Target sequence, a bacterial thioredoxin-dependent peroxiredoxin: MNPLKAGDIAPKFSLPDQDGEQVNLTDFQGQRVLVYFYPKAMTPGCTVQACGLRDNMDELKKAGVEVLGISTDKPEKLSRFAEKELLNFTLLSDEDHQVCEQFGVWGEKTFMGKTYDGIHRISFLIDADGKWNMSLTTSKPATTTTWC

Starting sequence, an 86-residue minibinder: DQKFMEEMARNLYAYVKQTKNDPNTEQELLNDLEDFVETEPSRKEKELGVLAIGLALRMAEKDGEKGVARMIRRAYLLAKEKLKNQ

This is the structural model for those sequences.
Amino acid sequence: MNPLKAGDIAPKFSLPDQDGEQVNLTDFQGQRVLVYFYPKAMTPGCTVQACGLRDNMDELKKAGVEVLGISTDKPEKLSRFAEKELLNFTLLSDEDHQVCEQFGVWGEKTFMGKTYDGIHRISFLIDADGKWNMSLTTSKPATTTTWC
Amino acid sequence: DQKFMEEMARNLYAYVKQTKNDPNTEQELLNDLEDFVETEPSRKEKELGVLAIGLALRMAEKDGEKGVARMIRRAYLLAKEKLKNQ
């Protein structure tokens, strides 16, 4: 696995959101975008992460940052996730993990010597410079809101 | 199966021991367990996982690693819950 790094150019993508509406990275021209990847909606670890971002959305908005959460869940599951946890940002469905692969976050994971493919929890801050340059890579997006 | 289970236990114990001072280790361990369970492992694979985590817990207790043991115990209980709800 070879995730993209700060200084790299973010791949442009188009994915359906929790309501089935197509969302393009280019819809956010002029705004910083935090793209965070998580393996599966409605699991405890992914819920803690999403709720942390939800609770900090006022500060992120003040800093000019939009949040996009990407997983391989179907839009319907993302809708239930957002409703259940009162999430106030966009969730995107990458069912075939192609956008995850473009960001280099899809790959082999190991747990107690067992290997499987999945999403690594890596997040990217994309600058508002019109070039889609990434300025930050982190595994803890909710705790990085102070960087604003 | 037993040699593989013992290797799993050693890998788990080493990981948690090496990262015991990282405040995120416990949550990352629980996340990794959840992510693995979501791959829909067989009941046999889940049973071996529970045994391996239990063995890692005993290793931590034998070594007097109380903080490591606490974190592995949380993973052990979660793994047993996932096996029960299969």

The site on the target combined a hydrophobic patch (F111, M112 and Y116), the stretch from P39 to C46, and basic residues including K40, K109, K114 and R121. The starting binder met it mainly through helix 2, supported by helices 1 and 3, and served as the first lead. All structures and outcomes described here were computed rather than measured, so even plausible effects on binding remain predictions.

## Candidate 1: position 33

Substituting L to T at position 33, in helix 2, ranked worse than the current lead. L33 had packed against target F111, and the candidate had no reliable pose. The smaller, more polar threonine may have covered the ring less well in this design.

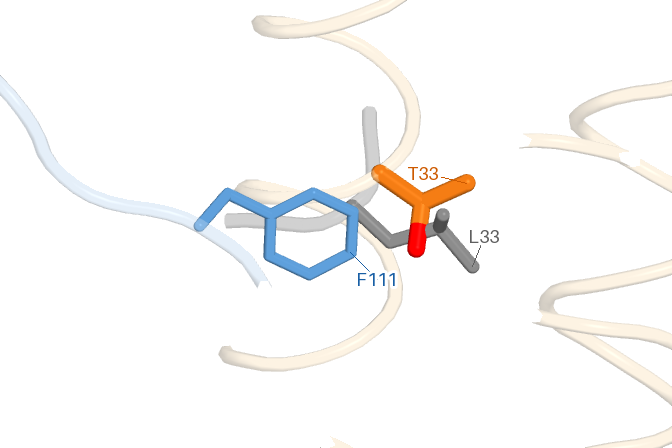
L to T at position 33, with the old side chain gray, the new one orange and target F111 blue. Dashes in these pictures mark polar contacts in a single prediction; the text follows the consensus of the predictions, so the two can differ.

## Candidate 2: position 33

L to I at position 33 also ranked worse. Isoleucine matched the leucine beside target F111 in size and hydrophobicity, yet the binder could not be placed with confidence. Hydrophobicity alone was apparently not enough.

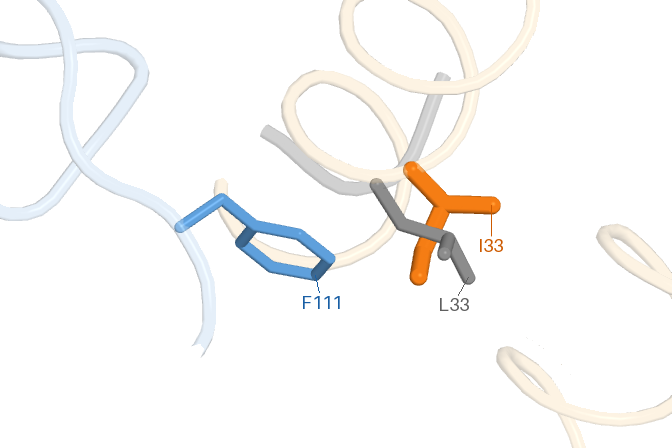
L to I at position 33, beside target F111.

## Candidate 3: position 12

With L to I at position 12, in helix 1, the design ranked worse. L12 had rested against target M112, and no dependable pose emerged for its replacement. Branching closer to the backbone may have fitted the methionine less well.

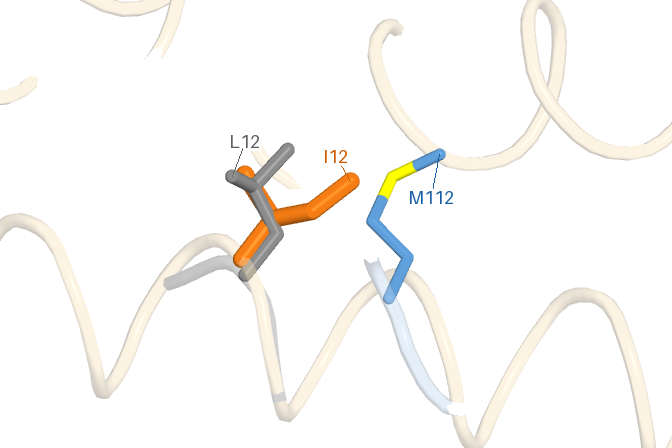
L to I at position 12 near target M112, with the candidate overlaid on the lead's pose.

## Candidate 4: positions 31 and 35

Pairing N to A at position 31 with D to Y at position 35, both in helix 2, ranked worse. N31 had lain against target R121, while D35 had touched target P39 and formed salt bridges with K109 and R121. The new pose was uncertain. Losing the negative charge was a plausible cause, although neither substitution was tested alone.

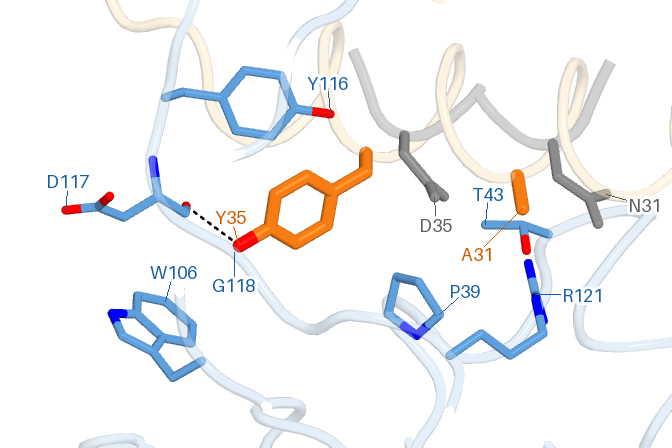
N to A at position 31 and D to Y at position 35, among target residues including P39, Y116 and R121.

## Candidate 5: position 33

The candidate carrying L to F at position 33 ranked worse. Phenylalanine could in principle have stacked with target F111, leucine's former partner, but no trustworthy pose supported this. The rigid ring may have suited the space poorly.

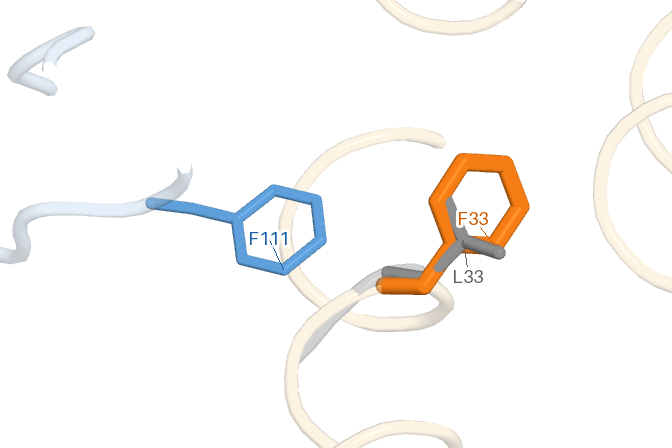
L to F at position 33, next to target F111.

## Candidate 6: position 34

E to I at position 34, in helix 2, gave a design that ranked worse. E34 had contacted target P44, and the candidate's placement was unresolved. P44 lies at the start of a helix, where exposed backbone amides may favor a carboxylate over a hydrocarbon.

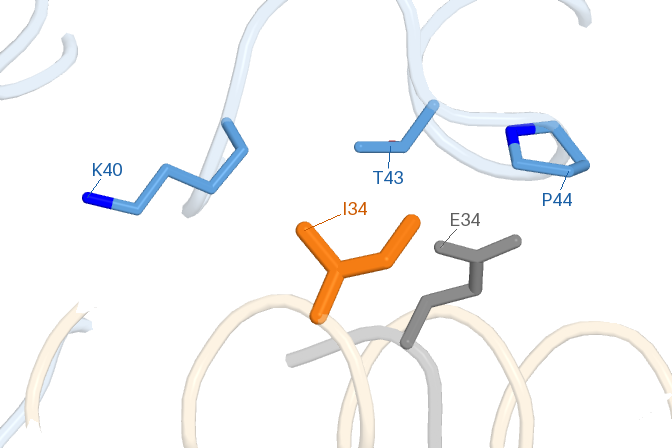
E to I at position 34, with target K40, T43 and P44.

## Candidate 7: positions 24 and 31

Together, N to E at position 24 and N to Y at position 31 ranked worse. Of these helix 2 residues, N24 had made no consistent contact and N31 had packed against target R121. Tyrosine may have crowded the arginine, but without a reliable pose or separate tests, the cause stayed open.

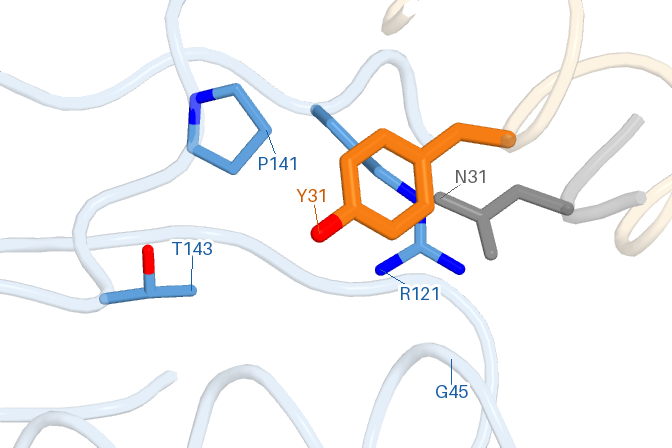
N to Y at position 31, with target G45, R121, P141 and T143.

## Candidate 8: position 28

E to Y at position 28, in helix 2, ranked worse. It removed the charge that had paired with target K140 and left the pose in doubt. The bulky aromatic ring may have fitted poorly at this position.

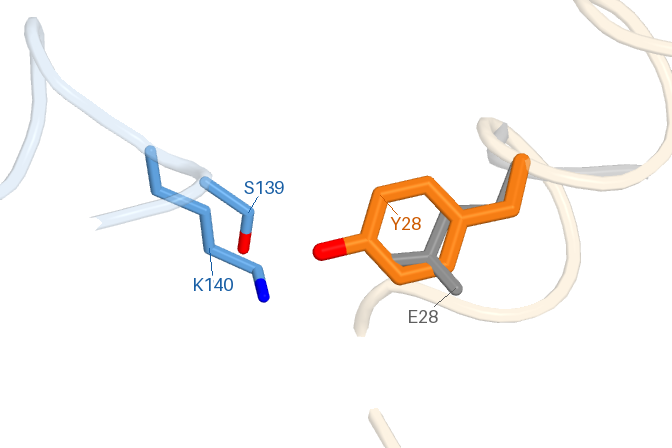
E to Y at position 28 near target S139 and K140, overlaid on the lead's pose.

## Candidate 9: positions 34 and 38

With E to L at position 34 and E to D at position 38, both in helix 2, the design ranked worse. E34 had met target P44, and E38 had packed against target K40 and T43, forming a salt bridge with the lysine. No convincing pose was obtained. As in candidate 6, a hydrophobic residue at 34 may have been unsuitable, though the shorter acid at 38 could also have mattered.

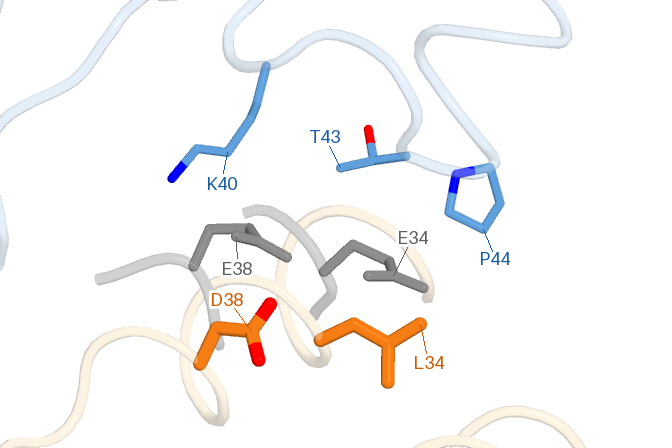
E to L at position 34 and E to D at position 38 near target K40, T43 and P44, overlaid on the lead's pose.

## Candidate 10: position 36

Changing F to I at position 36, in helix 2, ranked worse, leaving the starting design as the current lead. F36 had nestled among target F111, K114 and Y116, whereas the candidate could not be positioned reliably. Isoleucine probably lacked the broad, flat surface needed to span them.

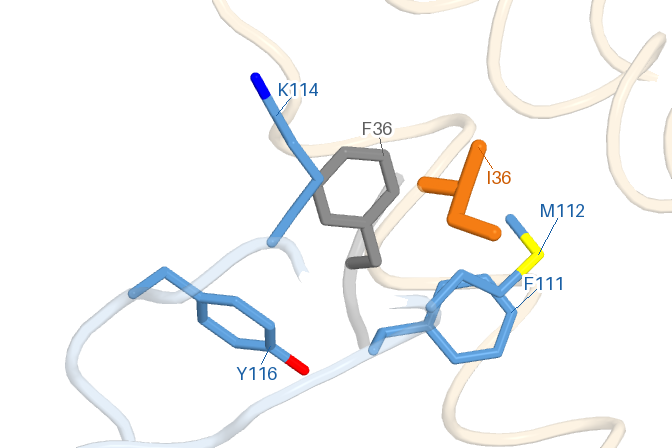
F to I at position 36 near target F111, M112, K114 and Y116, overlaid on the lead's pose.

## Candidate 11: positions 28 and 38

Pairing E to Q at position 28 with E to A at position 38 ranked better, and both were carried forward. Q28 lost the salt bridge to target K140 and made no lasting contact. A38 still packed against target K40 but gave up that salt bridge and the contact with T43. Elsewhere, binder N11 reached target M112, and binder F4 left target K114. Both salt bridges thus appeared dispensable, but the gain could not be assigned to either substitution.

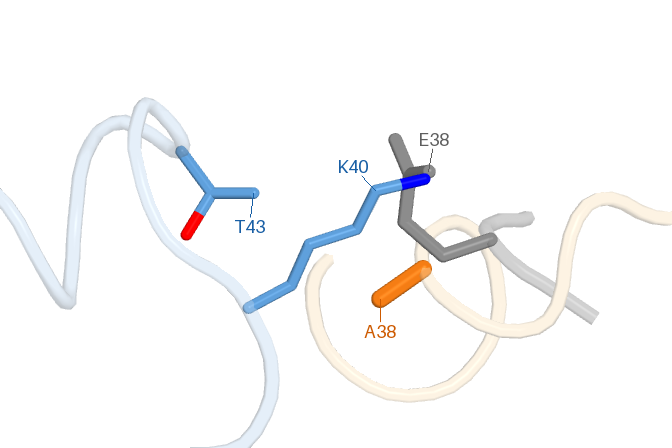
E to A at position 38, with target K40 and T43.

## Candidate 12: position 45

E to M at position 45, in helix 3, ranked worse than the new lead and was dropped. E45, originally salt-bridged to target K114, had only grazed it in this lead, and the candidate had no dependable pose. A loose attraction between the charges may still have helped in this design.

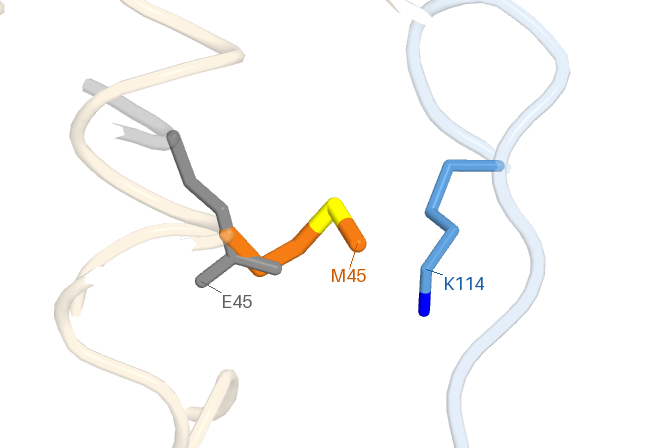
E to M at position 45, near target K114.

## Candidate 13: positions 4, 40 and 82

The combination of F to E at position 4, E to V at position 40 and K to V at position 82 ranked better and became the current lead. In helix 1, where F4 had lacked a stable contact, E4 packed against target K114 and formed a salt bridge with it. Binder loop position 40 traded a salt bridge with target K40 for packing against target Y116. Position 82, in helix 4, only brushed target P44 before and after.

Binder N11 gained a hydrogen bond to the backbone of target M112, binder E34 gained one to target T43, and binder L29 met target F111. Binder F36 lost contact with target K114. Charge pairing at 4 and nonpolar packing at 40 were plausible contributors, but neither was isolated.

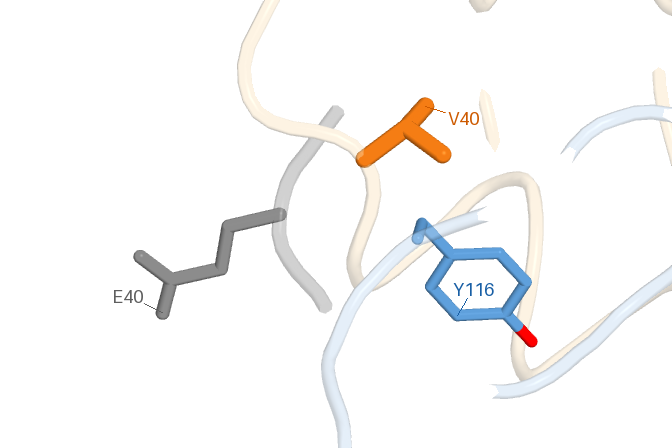
E to V at position 40 beside target Y116, with the previous binder overlaid on the new pose.

## Candidate 14: position 82

With V to E at position 82, the design ranked worse, so valine stayed. Both side chains made only glancing contact with target P44. Binder N11 gained contact with target G113, while binder F36 lost contact with target M112. These shifts did not clearly explain the result.

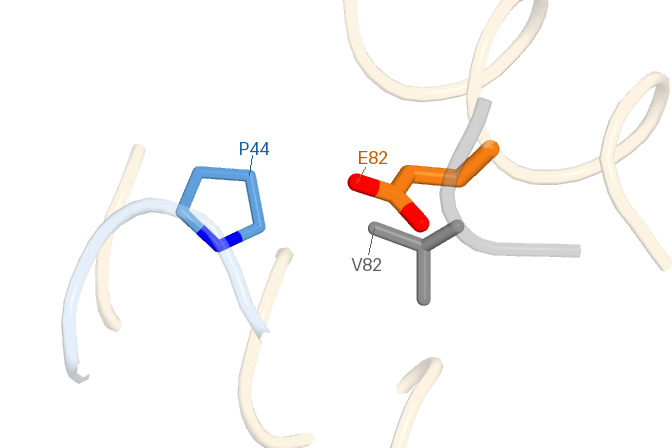
V to E at position 82, near target P44.

## Candidate 15: position 33

L to T at position 33, made in the current lead, ranked better and was kept. T33 packed against target F111 just as L33 had, so the contacts offered no explanation. Since the same substitution had ranked worse in candidate 1, its effect apparently depended on the intervening changes.

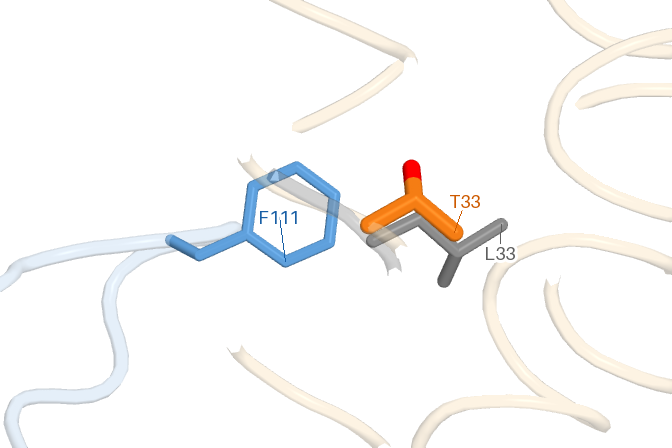
L to T at position 33, beside target F111.

## Candidate 16: position 45

Applied to this lead, E to M at position 45 ranked better and was retained. E45 had held no persistent contact, and M45 lightly touched target K114. Binder T39 exchanged contact with target Y116 for K40, and binder E34 stopped packing against target G45. In contrast to candidate 12, binder E4 now paired with target K114, which may have made the charge at 45 redundant.

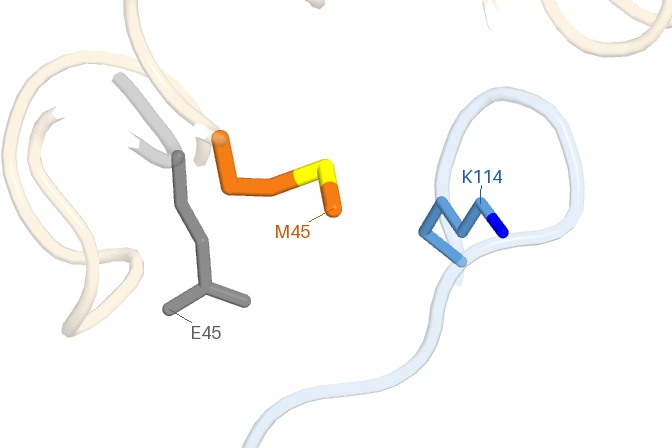
E to M at position 45, with target K114.

## The final design

Candidate 16 was the best overall and ranked far better than the start, with a confidently predicted interface. It carried E4, Q28, T33, A38, V40, M45 and V82.

Final sequence: DQKEMEEMARNLYAYVKQTKNDPNTEQQLLNDTEDFVATVPSRKMKELGVLAIGLALRMAEKDGEKGVARMIRRAYLLAKEVLKNQ

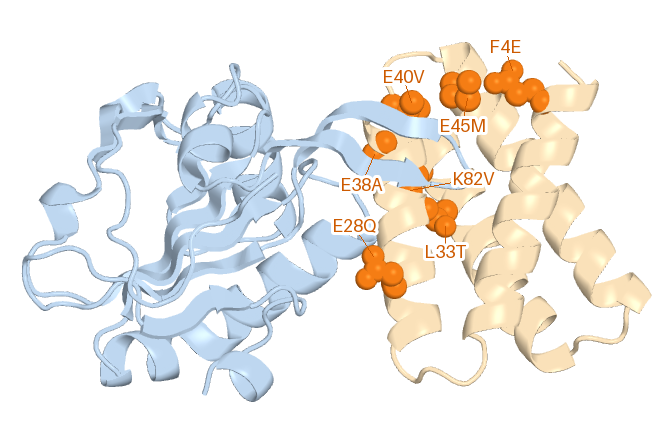
The final complex, with the target pale blue, the binder pale orange and side chains that differ from the start as orange spheres.

## What the predictions favored

The predictions favored nonpolar cover for the target's hydrophobic patch: binder M8, L12 and I53 against M112, binder L12 and L29 against F111, and binder V40 against Y116. An aromatic residue, binder F36, spanned the patch.

Acidic side chains were favored at selected binder positions. E4 paired with target K114, and D35 with target K109 and R121. E34 also paired with R121 and hydrogen-bonded to target T43 and the backbone of G45 and C46. A small residue sufficed at binder position 38, whose backbone hydrogen-bonded to target K40.

The rankings argued against isoleucine at 12, 33 or 36, phenylalanine at 33, tyrosine at 28, hydrophobic residues at 34 and glutamate at 82. Replacing N31 or D35 was also disfavored, though only paired substitutions tested this. Threonine at 33 and methionine at 45 depended on context, and were favored only in designs that already carried E4, V40 and V82.